# Side-chain changes in a minibinder against ribosomal protein uS4

A surface rich in lysine and arginine poses a chemical problem: its charges need partners or water, while the nonpolar groups between them need close packing. The site considered here is such a surface, mostly helical, on small ribosomal subunit protein uS4 from Candidatus Woesearchaeota. The binder is a 69-residue minibinder whose two helices are joined by a loop.

Target sequence: MGDIKKPKKKYSNPSHPWQKTRIDEERVLMKEYGLKNKKEIWKAVAQLKRFTSQAKKLTGLFSAQADIEKKQLIDKVTSYGLLSDNAKLSEILTLTTRDLLERRFQTVLVRKEVARTMGQARQFIVHKHVVLNGKKTNVPSVLVKKLDESNITFADNSAYIDDQHPERSVKAEPAGPATESEVKA

Starting binder sequence: HPMTRREELIEQIIDSMQFIVVMLNDEPDEDDGPYTLKQMLLDYENKIEMSLDALEFIKEDIKELRKLQ

The two are predicted to dock like this:
């Protein structure tokens, strides 16, 4: 007879305090990282969930196979520059969305001072002025592995980036040599 | 112009629906090498869990929106 009784669901949020907090935090993140839309945050959330869920599954296991899988996971997460050397599995569980956003190609360009602002970094990537691992990449959300940071270069001569450094364009024309009447109004 | 409560609820519903679409369509980075079946199944479970949570938020927002008629 009959229907199987549905298991009681378990909500993580009893009246939307989590949802409102998430939306507010996403607005701050979009400004901080120069993101185009919330989908870019959610891609980082998905990758973070893949790392943390694998770490959670392995934390309770103590077999030779589990030890292999723990090492493989730690090495993978470390390759993105998300963990320090000799990191433990438990450190994966403390990673945040901000940690993932720091490893975006767009962000790395700013942190490495290849670009001055997040907006400039995004323009460099979208217009293919920069090359990662010898390939022109127009995807700002690509995660940059730690070892690949040294493989970021400007593309061909059309980029002319060293001469187009903001320093060159900073020459706001001296407004004229000598409007001597400097009245401060 | 500050948003009305009605407008906030509609924005939250749309945001939650978009979140579900993004999570269900997300794919692992191919540069990480091949994904094992075990890892793929865990990923599906994660997507289902996050989507069900978002669906419950949508249902609650719809209920509140109906009360504002």
């Amino acid at each position: 007879m009959g229907d199987i009784k549905k298991p009681k669901k378990k909500y993580s949020n009893p009246s939307h305090p989590w949802q409102k907090t998430r939306i507010d935090e996403e607005r701050v993140l979009m400004k901080e990282y120069g993101l185009k839309n919330k989908k870019e945050i959610w891609k980082a959330v998905a990758q973070l969930k893949r790392f943390t869920s694998q770490a959670k599954k392995l934390t309770g296991l103590f077999s030779a196979q589990a030890d292999i899988e723990k090492k493989q996971l730690i090495d993978k997460v470390t390759s993105y520059g998300l963990l320090s050397d000799n990191a433990k599995l438990s450190e994966i569980l403390t990673l945040t969305t901000r940690d993932l956003l720091e490893r975006r190609f767009q962000t790395v360009l700013v942190r490495k001072e290849v670009a001055r602002t997040m907006g400039q970094a995004r323009q460099f990537i979208v217009h293919k002025h920069v090359v990662l691992n010898g390939k022109k990449t127009n995807v700002p959300s690509v995660l940059v592995k730690k070892l690949d940071e040294s493989n970021i270069t400007f593309a061909d001569n059309s980029a002319y980036i060293d001469d187009q450094h903001p320093e060159r364009s900073v020459k706001a024309e001296p407004a004229g040599p000598a409007t001597e009447s400097e009245v401060k109004a | 112009h500050p948003m009305t409560r009605r407008e906030e609820l509609i924005e939250q519903i749309i945001d939650s629906m978009q979140f579900i679409v993004v999570m269900l369509n997300d794919e692992p980075d191919e540069d990480d090498g091949p994904y094992t079946l075990k890892q793929m199944l865990l990923d599906y479970e994660n997507k289902i869990e996050m989507s069900l949570d978002a669906l419950e938020f949508i249902k609650e927002d719809i209920k509140e929106l109906r009360k504002l008629q």

All structures and binding changes come from a structure prediction model's assessment of each interface, and none is measured. Each mutant is made from, and compared with, the best design so far, called the template. Changes always refer to binder residues.

## p.Asn46Glu

The change p.Asn46Glu gives a large predicted loss. In the template, Asn46 on helix 2 packs against target Lys49 and hydrogen-bonds to target Ser53. The model cannot place the mutant reliably, so its contacts are unknown. Glutamate might seem suited to a neighboring lysine, but it is longer and cannot donate a hydrogen bond, which may spoil a close fit.

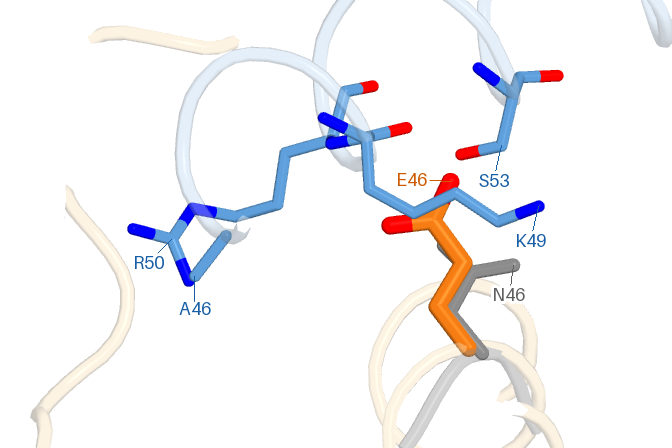
The p.Asn46Glu mutant is laid onto the template's pose near target Lys49 and Ser53, with the old side chain gray, the new one orange and target residues blue. Dashes in these pictures mark polar contacts in a single prediction; the text goes by what most predictions agree on, which may be fewer bonds.

## p.Asp43Glu

With p.Asp43Glu, computed binding is essentially unchanged, and the template stays. Asp43 on helix 2 packs against target Arg50 and forms a salt bridge with it; glutamate keeps only the bridge. Elsewhere, binder Glu45 pairs with target Lys57, while binder Asp32 loses its hydrogen bond to target Tyr80. Either acid appears to serve here.

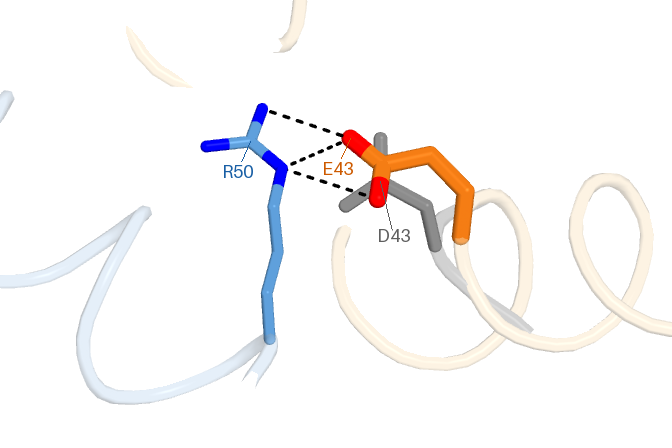
The p.Asp43Glu change is shown with target Arg50.

## p.Asp53Leu and p.Glu60Asp

The mutant combining p.Asp53Leu and p.Glu60Asp comes out far behind in the prediction and is discarded. Neither helix 2 residue has a steady target contact in the template, and the mutant has no dependable pose. The contacts do not explain the loss, and neither change can be blamed individually.

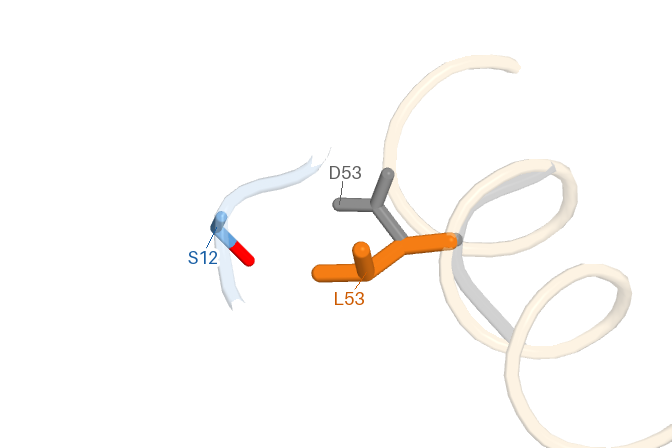
The p.Asp53Leu change is laid onto the template's pose near target Ser12.

## p.Glu56Arg

For p.Glu56Arg, the prediction shows neither gain nor loss, so the change is not kept. This helix 2 position makes no consistent contact with the target as either residue, which may be why it tolerates a reversed charge. The pose does shift, and binder Glu11 gains a salt bridge with target Arg27.

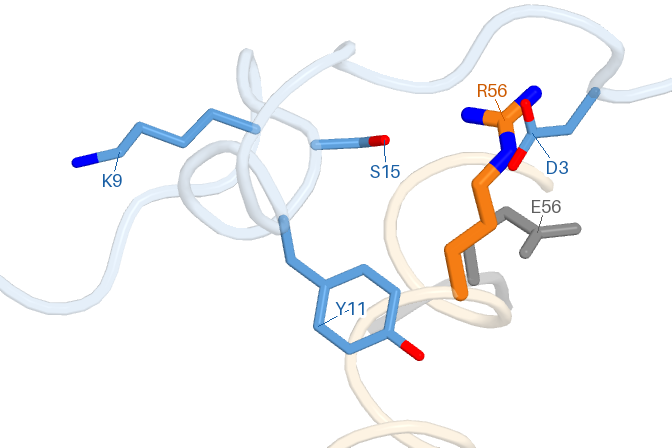
The p.Glu56Arg change is shown with target Asp3, Lys9, Tyr11 and Ser15.

## p.Lys38Glu

Computed binding goes up with p.Lys38Glu. Binder Lys38, on helix 2, forms a salt bridge with target Glu69; the glutamate instead packs against target Lys57 and pairs with its charge. Binder Asp32 also gains a hydrogen bond to target Gln47. An acid plausibly suits this largely basic surface better than a lysine does, even one that has a partner. This mutant becomes the template.

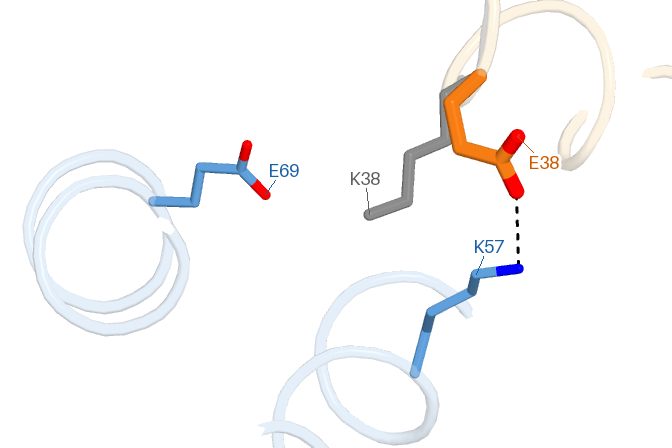
The p.Lys38Glu change is shown with target Lys57 and Glu69.

## p.Leu42Phe

The p.Leu42Phe mutant is much less likely to bind, by the model, and is set aside. Leu42 on helix 2 rests against target Ser53 and Gln54, whereas the mutant has no convincing placement on the target. Both side chains are hydrophobic, so the likely problem is shape: a broad, rigid ring may not fit where leucine does.

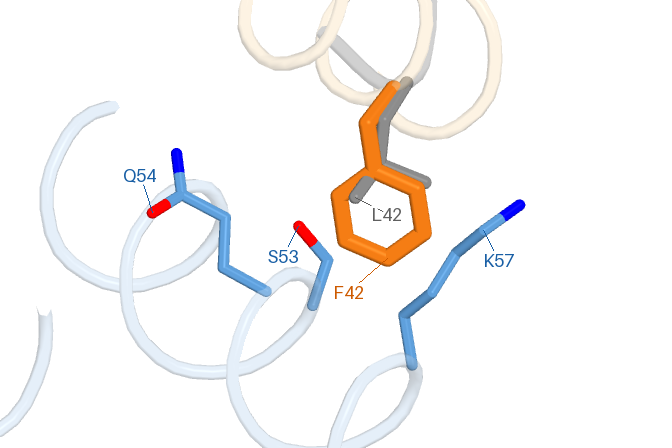
The p.Leu42Phe mutant is laid onto the template's pose near target Ser53, Gln54 and Lys57.

## p.Gln12Tyr and p.Asp61Thr

Together, p.Gln12Tyr and p.Asp61Thr give a predicted gain. Position 12 on helix 1 packs against target Ile23 before and after, and an aromatic ring may cover that nonpolar side chain better than an amide does. Position 61 on helix 2 has no steady target contact in either form. No mutant separates the changes, so the credit belongs to the pair, and both enter the template.

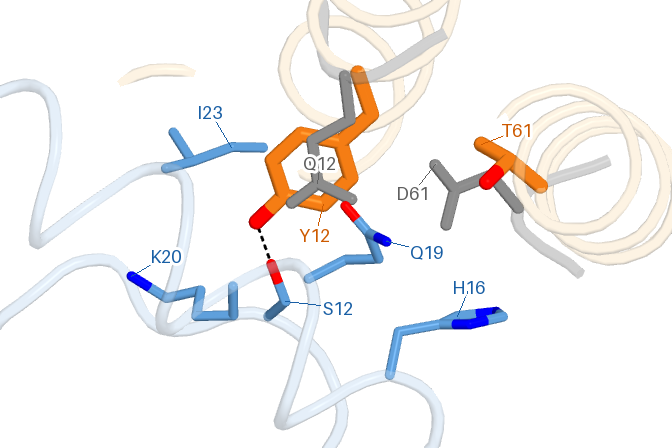
The p.Gln12Tyr and p.Asp61Thr changes are shown with target Ser12, His16, Gln19, Lys20 and Ile23.

## p.Tyr12Trp and p.Asp32Thr

Combining p.Tyr12Trp with p.Asp32Thr leaves the prediction about level, and neither is carried forward. Tryptophan keeps tyrosine's contact with target Ile23 and extends to Pro14 and Lys20; binder Glu60 also meets Pro14. In the loop, Asp32 has a backbone hydrogen bond with target Lys76 and a hydrogen bond to Tyr80. Threonine instead hydrogen-bonds to target Gln47 and packs against it and Tyr80. The changes may each be neutral, or may offset one another.

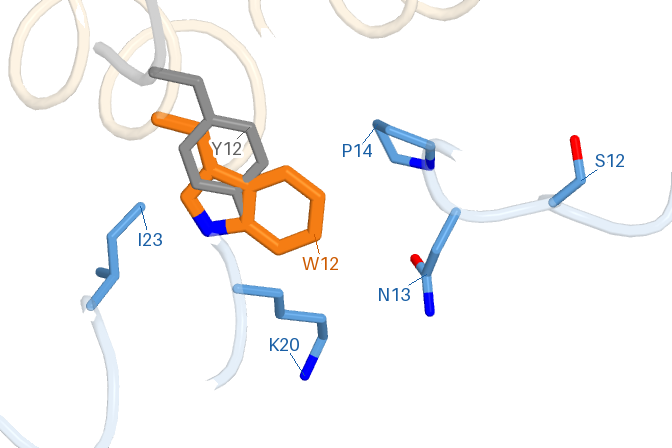
The p.Tyr12Trp change is shown with target Pro14, Lys20 and Ile23.

## p.Tyr35Leu

The p.Tyr35Leu mutant draws even with the template in the prediction and does not replace it. Tyr35 in the loop lies against target Arg50, but leucine has no lasting target contact. Binder Asp43 also stops packing on Arg50, while binder Asp32 gains a salt bridge with target Lys76. The ring's contact seems either minor or compensated.

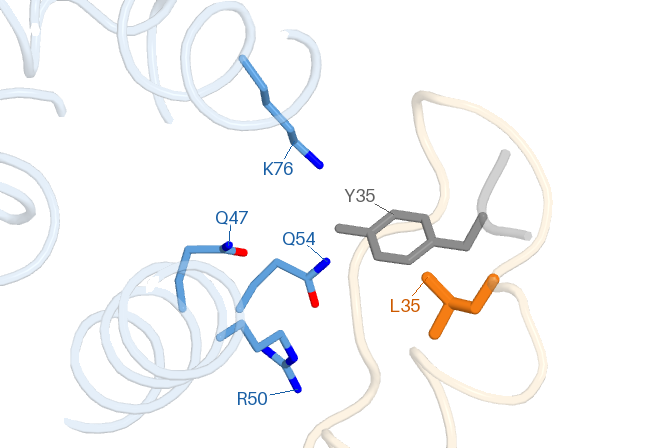
The p.Tyr35Leu change is shown with target Gln47, Arg50, Gln54 and Lys76.

## p.Phe19Asn

Computed binding goes down sharply with p.Phe19Asn, and the template is retained. Phe19 on helix 1 packs against target Trp42. Asparagine still touches that residue, but the pose shifts and binder Met23 loses contact with target Val45. A small polar amide is probably a poor substitute for the broad nonpolar face that phenylalanine offers the indole ring.

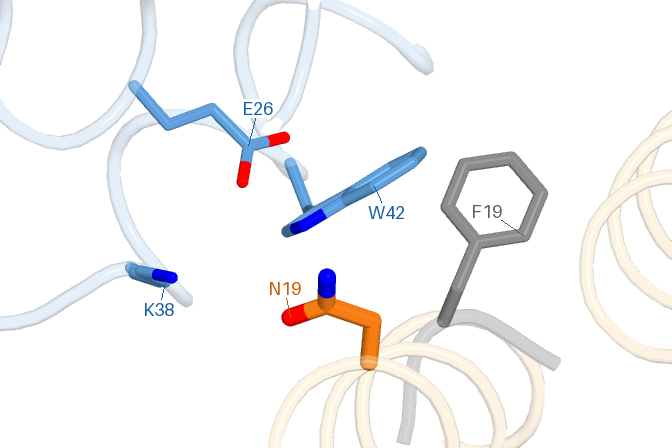
The p.Phe19Asn change is shown with target Glu26, Lys38 and Trp42.

## p.Asp15Gln

The change p.Asp15Gln brings a predicted loss and is dropped. Asp15 on helix 1 forms salt bridges with target Arg22 and Lys38 and packs on Trp42, although it sits near the like-charged target Glu26. Glutamine only touches and hydrogen-bonds to target Lys38. Binder Met23 also leaves target Val45, and binder Phe57 leaves target His16. The salt bridges appear to be worth more than relief from the nearby repulsion.

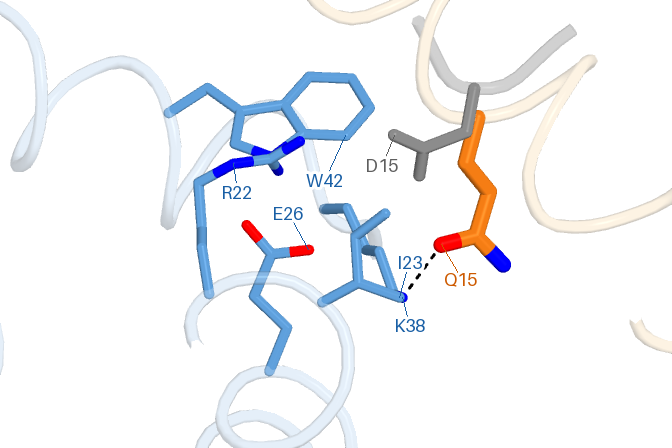
The p.Asp15Gln change is shown with target Arg22, Glu26, Lys38 and Trp42.

## p.Glu38Asp

With p.Glu38Asp, computed binding holds steady, and glutamate stays in the template. The shorter aspartate only grazes target Lys57, giving up glutamate's packing and salt bridge. Binder Phe57 and Glu60 lose target His16, and Phe57 picks up target Trp18. Since both acids fare alike, the earlier predicted gain at position 38 may owe more to exchanging positive for negative charge than to that particular bridge.

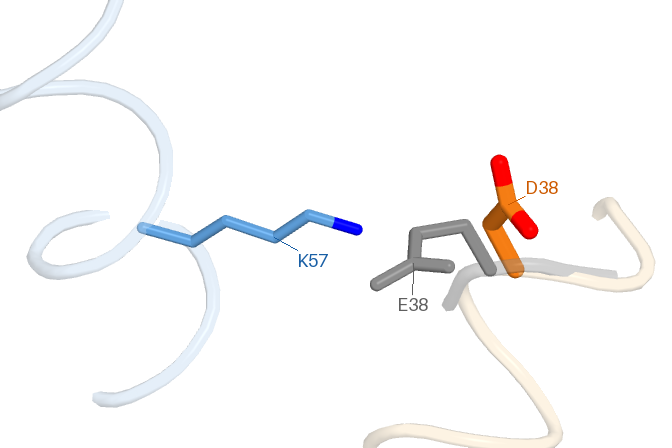
The p.Glu38Asp change is shown with target Lys57.

## p.Asp29Ala and p.Glu64Leu

The pair p.Asp29Ala and p.Glu64Leu makes no appreciable difference to the prediction and is not adopted. Loop position 29 lacks a steady target contact before and after. On helix 2, Glu64 has none either, but leucine packs against target Pro14. Binder Phe57 and Glu60 also reach Pro14, with Glu60 leaving target His16. This extra packing on a target loop shows no net benefit when the two acids are removed.

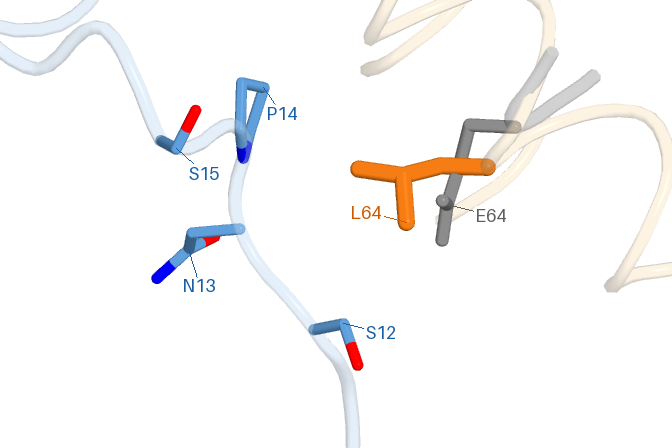
The p.Glu64Leu change is shown with target Ser12, Asn13, Pro14 and Ser15.

## p.Phe19Met

The p.Phe19Met mutant comes out behind in the prediction, so phenylalanine remains. Methionine keeps the contact with target Trp42 and adds Arg22, but binder Met23 again loses target Val45, and binder Glu60 loses target His16. The predicted loss is smaller than with asparagine, suggesting that nonpolar character helps here and that a flat, rigid ring serves better than a flexible chain.

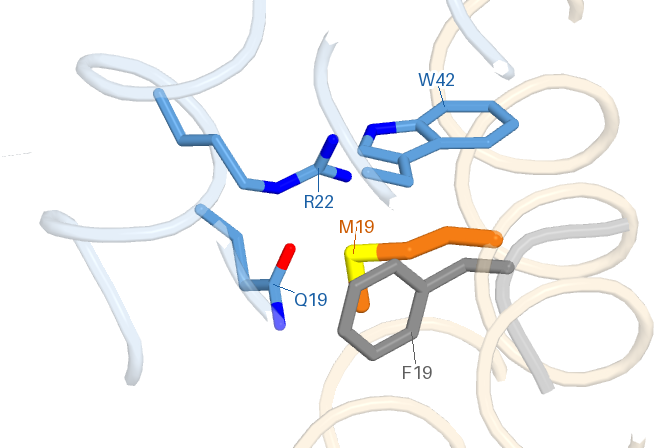
The p.Phe19Met change is shown with target Gln19, Arg22 and Trp42.

## p.Asp32Glu

The p.Asp32Glu mutant is more likely to bind, by the model. This loop residue keeps its backbone hydrogen bond with target Lys76 and gives up the bond to Tyr80. Glutamate packs against and hydrogen-bonds to target Gln47 and forms a salt bridge with Arg50. Binder Gln39 gains contact with target Gln54, while binder Glu38 and Glu60 lose packing on target Lys57 and His16, respectively. Glutamate probably supplies the reach and charge together that aspartate and threonine lack. The change is kept.

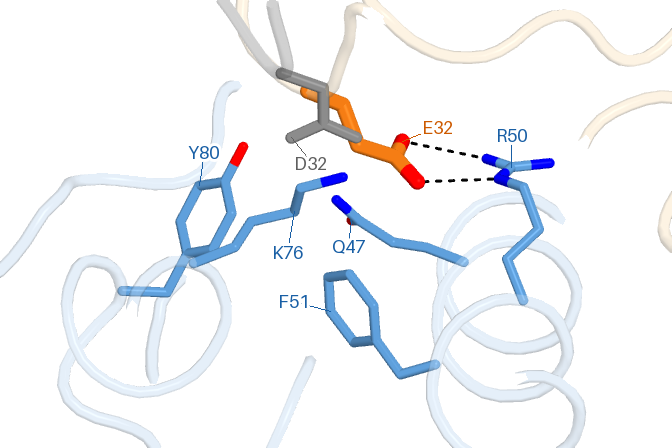
The p.Asp32Glu change is shown with target Gln47, Arg50, Lys76 and Tyr80.

## The resulting design

The best design carries p.Gln12Tyr, p.Asp32Glu, p.Lys38Glu and p.Asp61Thr. It comes out far ahead of the start in the prediction, and the model is confident in its interface.

Final binder sequence: HPMTRREELIEYIIDSMQFIVVMLNDEPDEDEGPYTLEQMLLDYENKIEMSLDALEFIKETIKELRKLQ

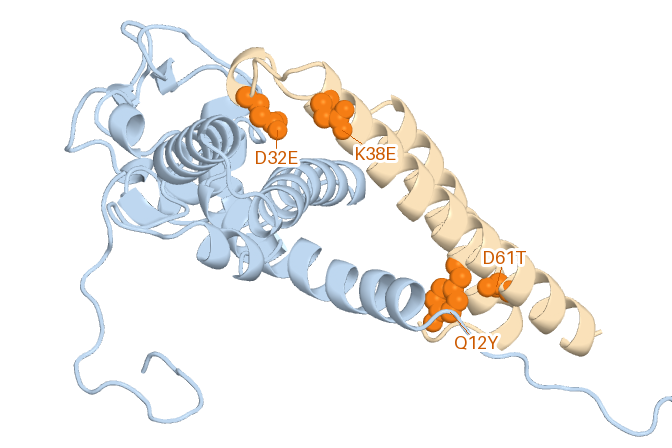
The final complex shows the target in pale blue, the binder in pale orange and the side chains that differ from the start as orange spheres.

## What this target wants from a binder

The predictions favor a nonpolar patch on helix 1 around target Trp42, with an aromatic ring at binder position 19 flanked by Val22 and Met23. Tyr12 covers target Ile23, though its support comes only in combination with Thr61.

They also favor acids facing the target's basic residues: aspartate at binder position 15 for Arg22 and Lys38, glutamate at 32 to reach Arg50, and either acid at 43 for Arg50 and at 38 near Lys57. On helix 2, Leu42 and Asn46 appear to need a close fit against target Ser53 and its neighbors.

The predictions argue against a bulky ring at 42, glutamate at 46, a polar or flexible replacement at 19, a neutral amide at 15, lysine at 38, and Leu53 combined with Asp60. Added contacts alone are a poor guide, since the mutants that reach target Pro14 bring no predicted gain.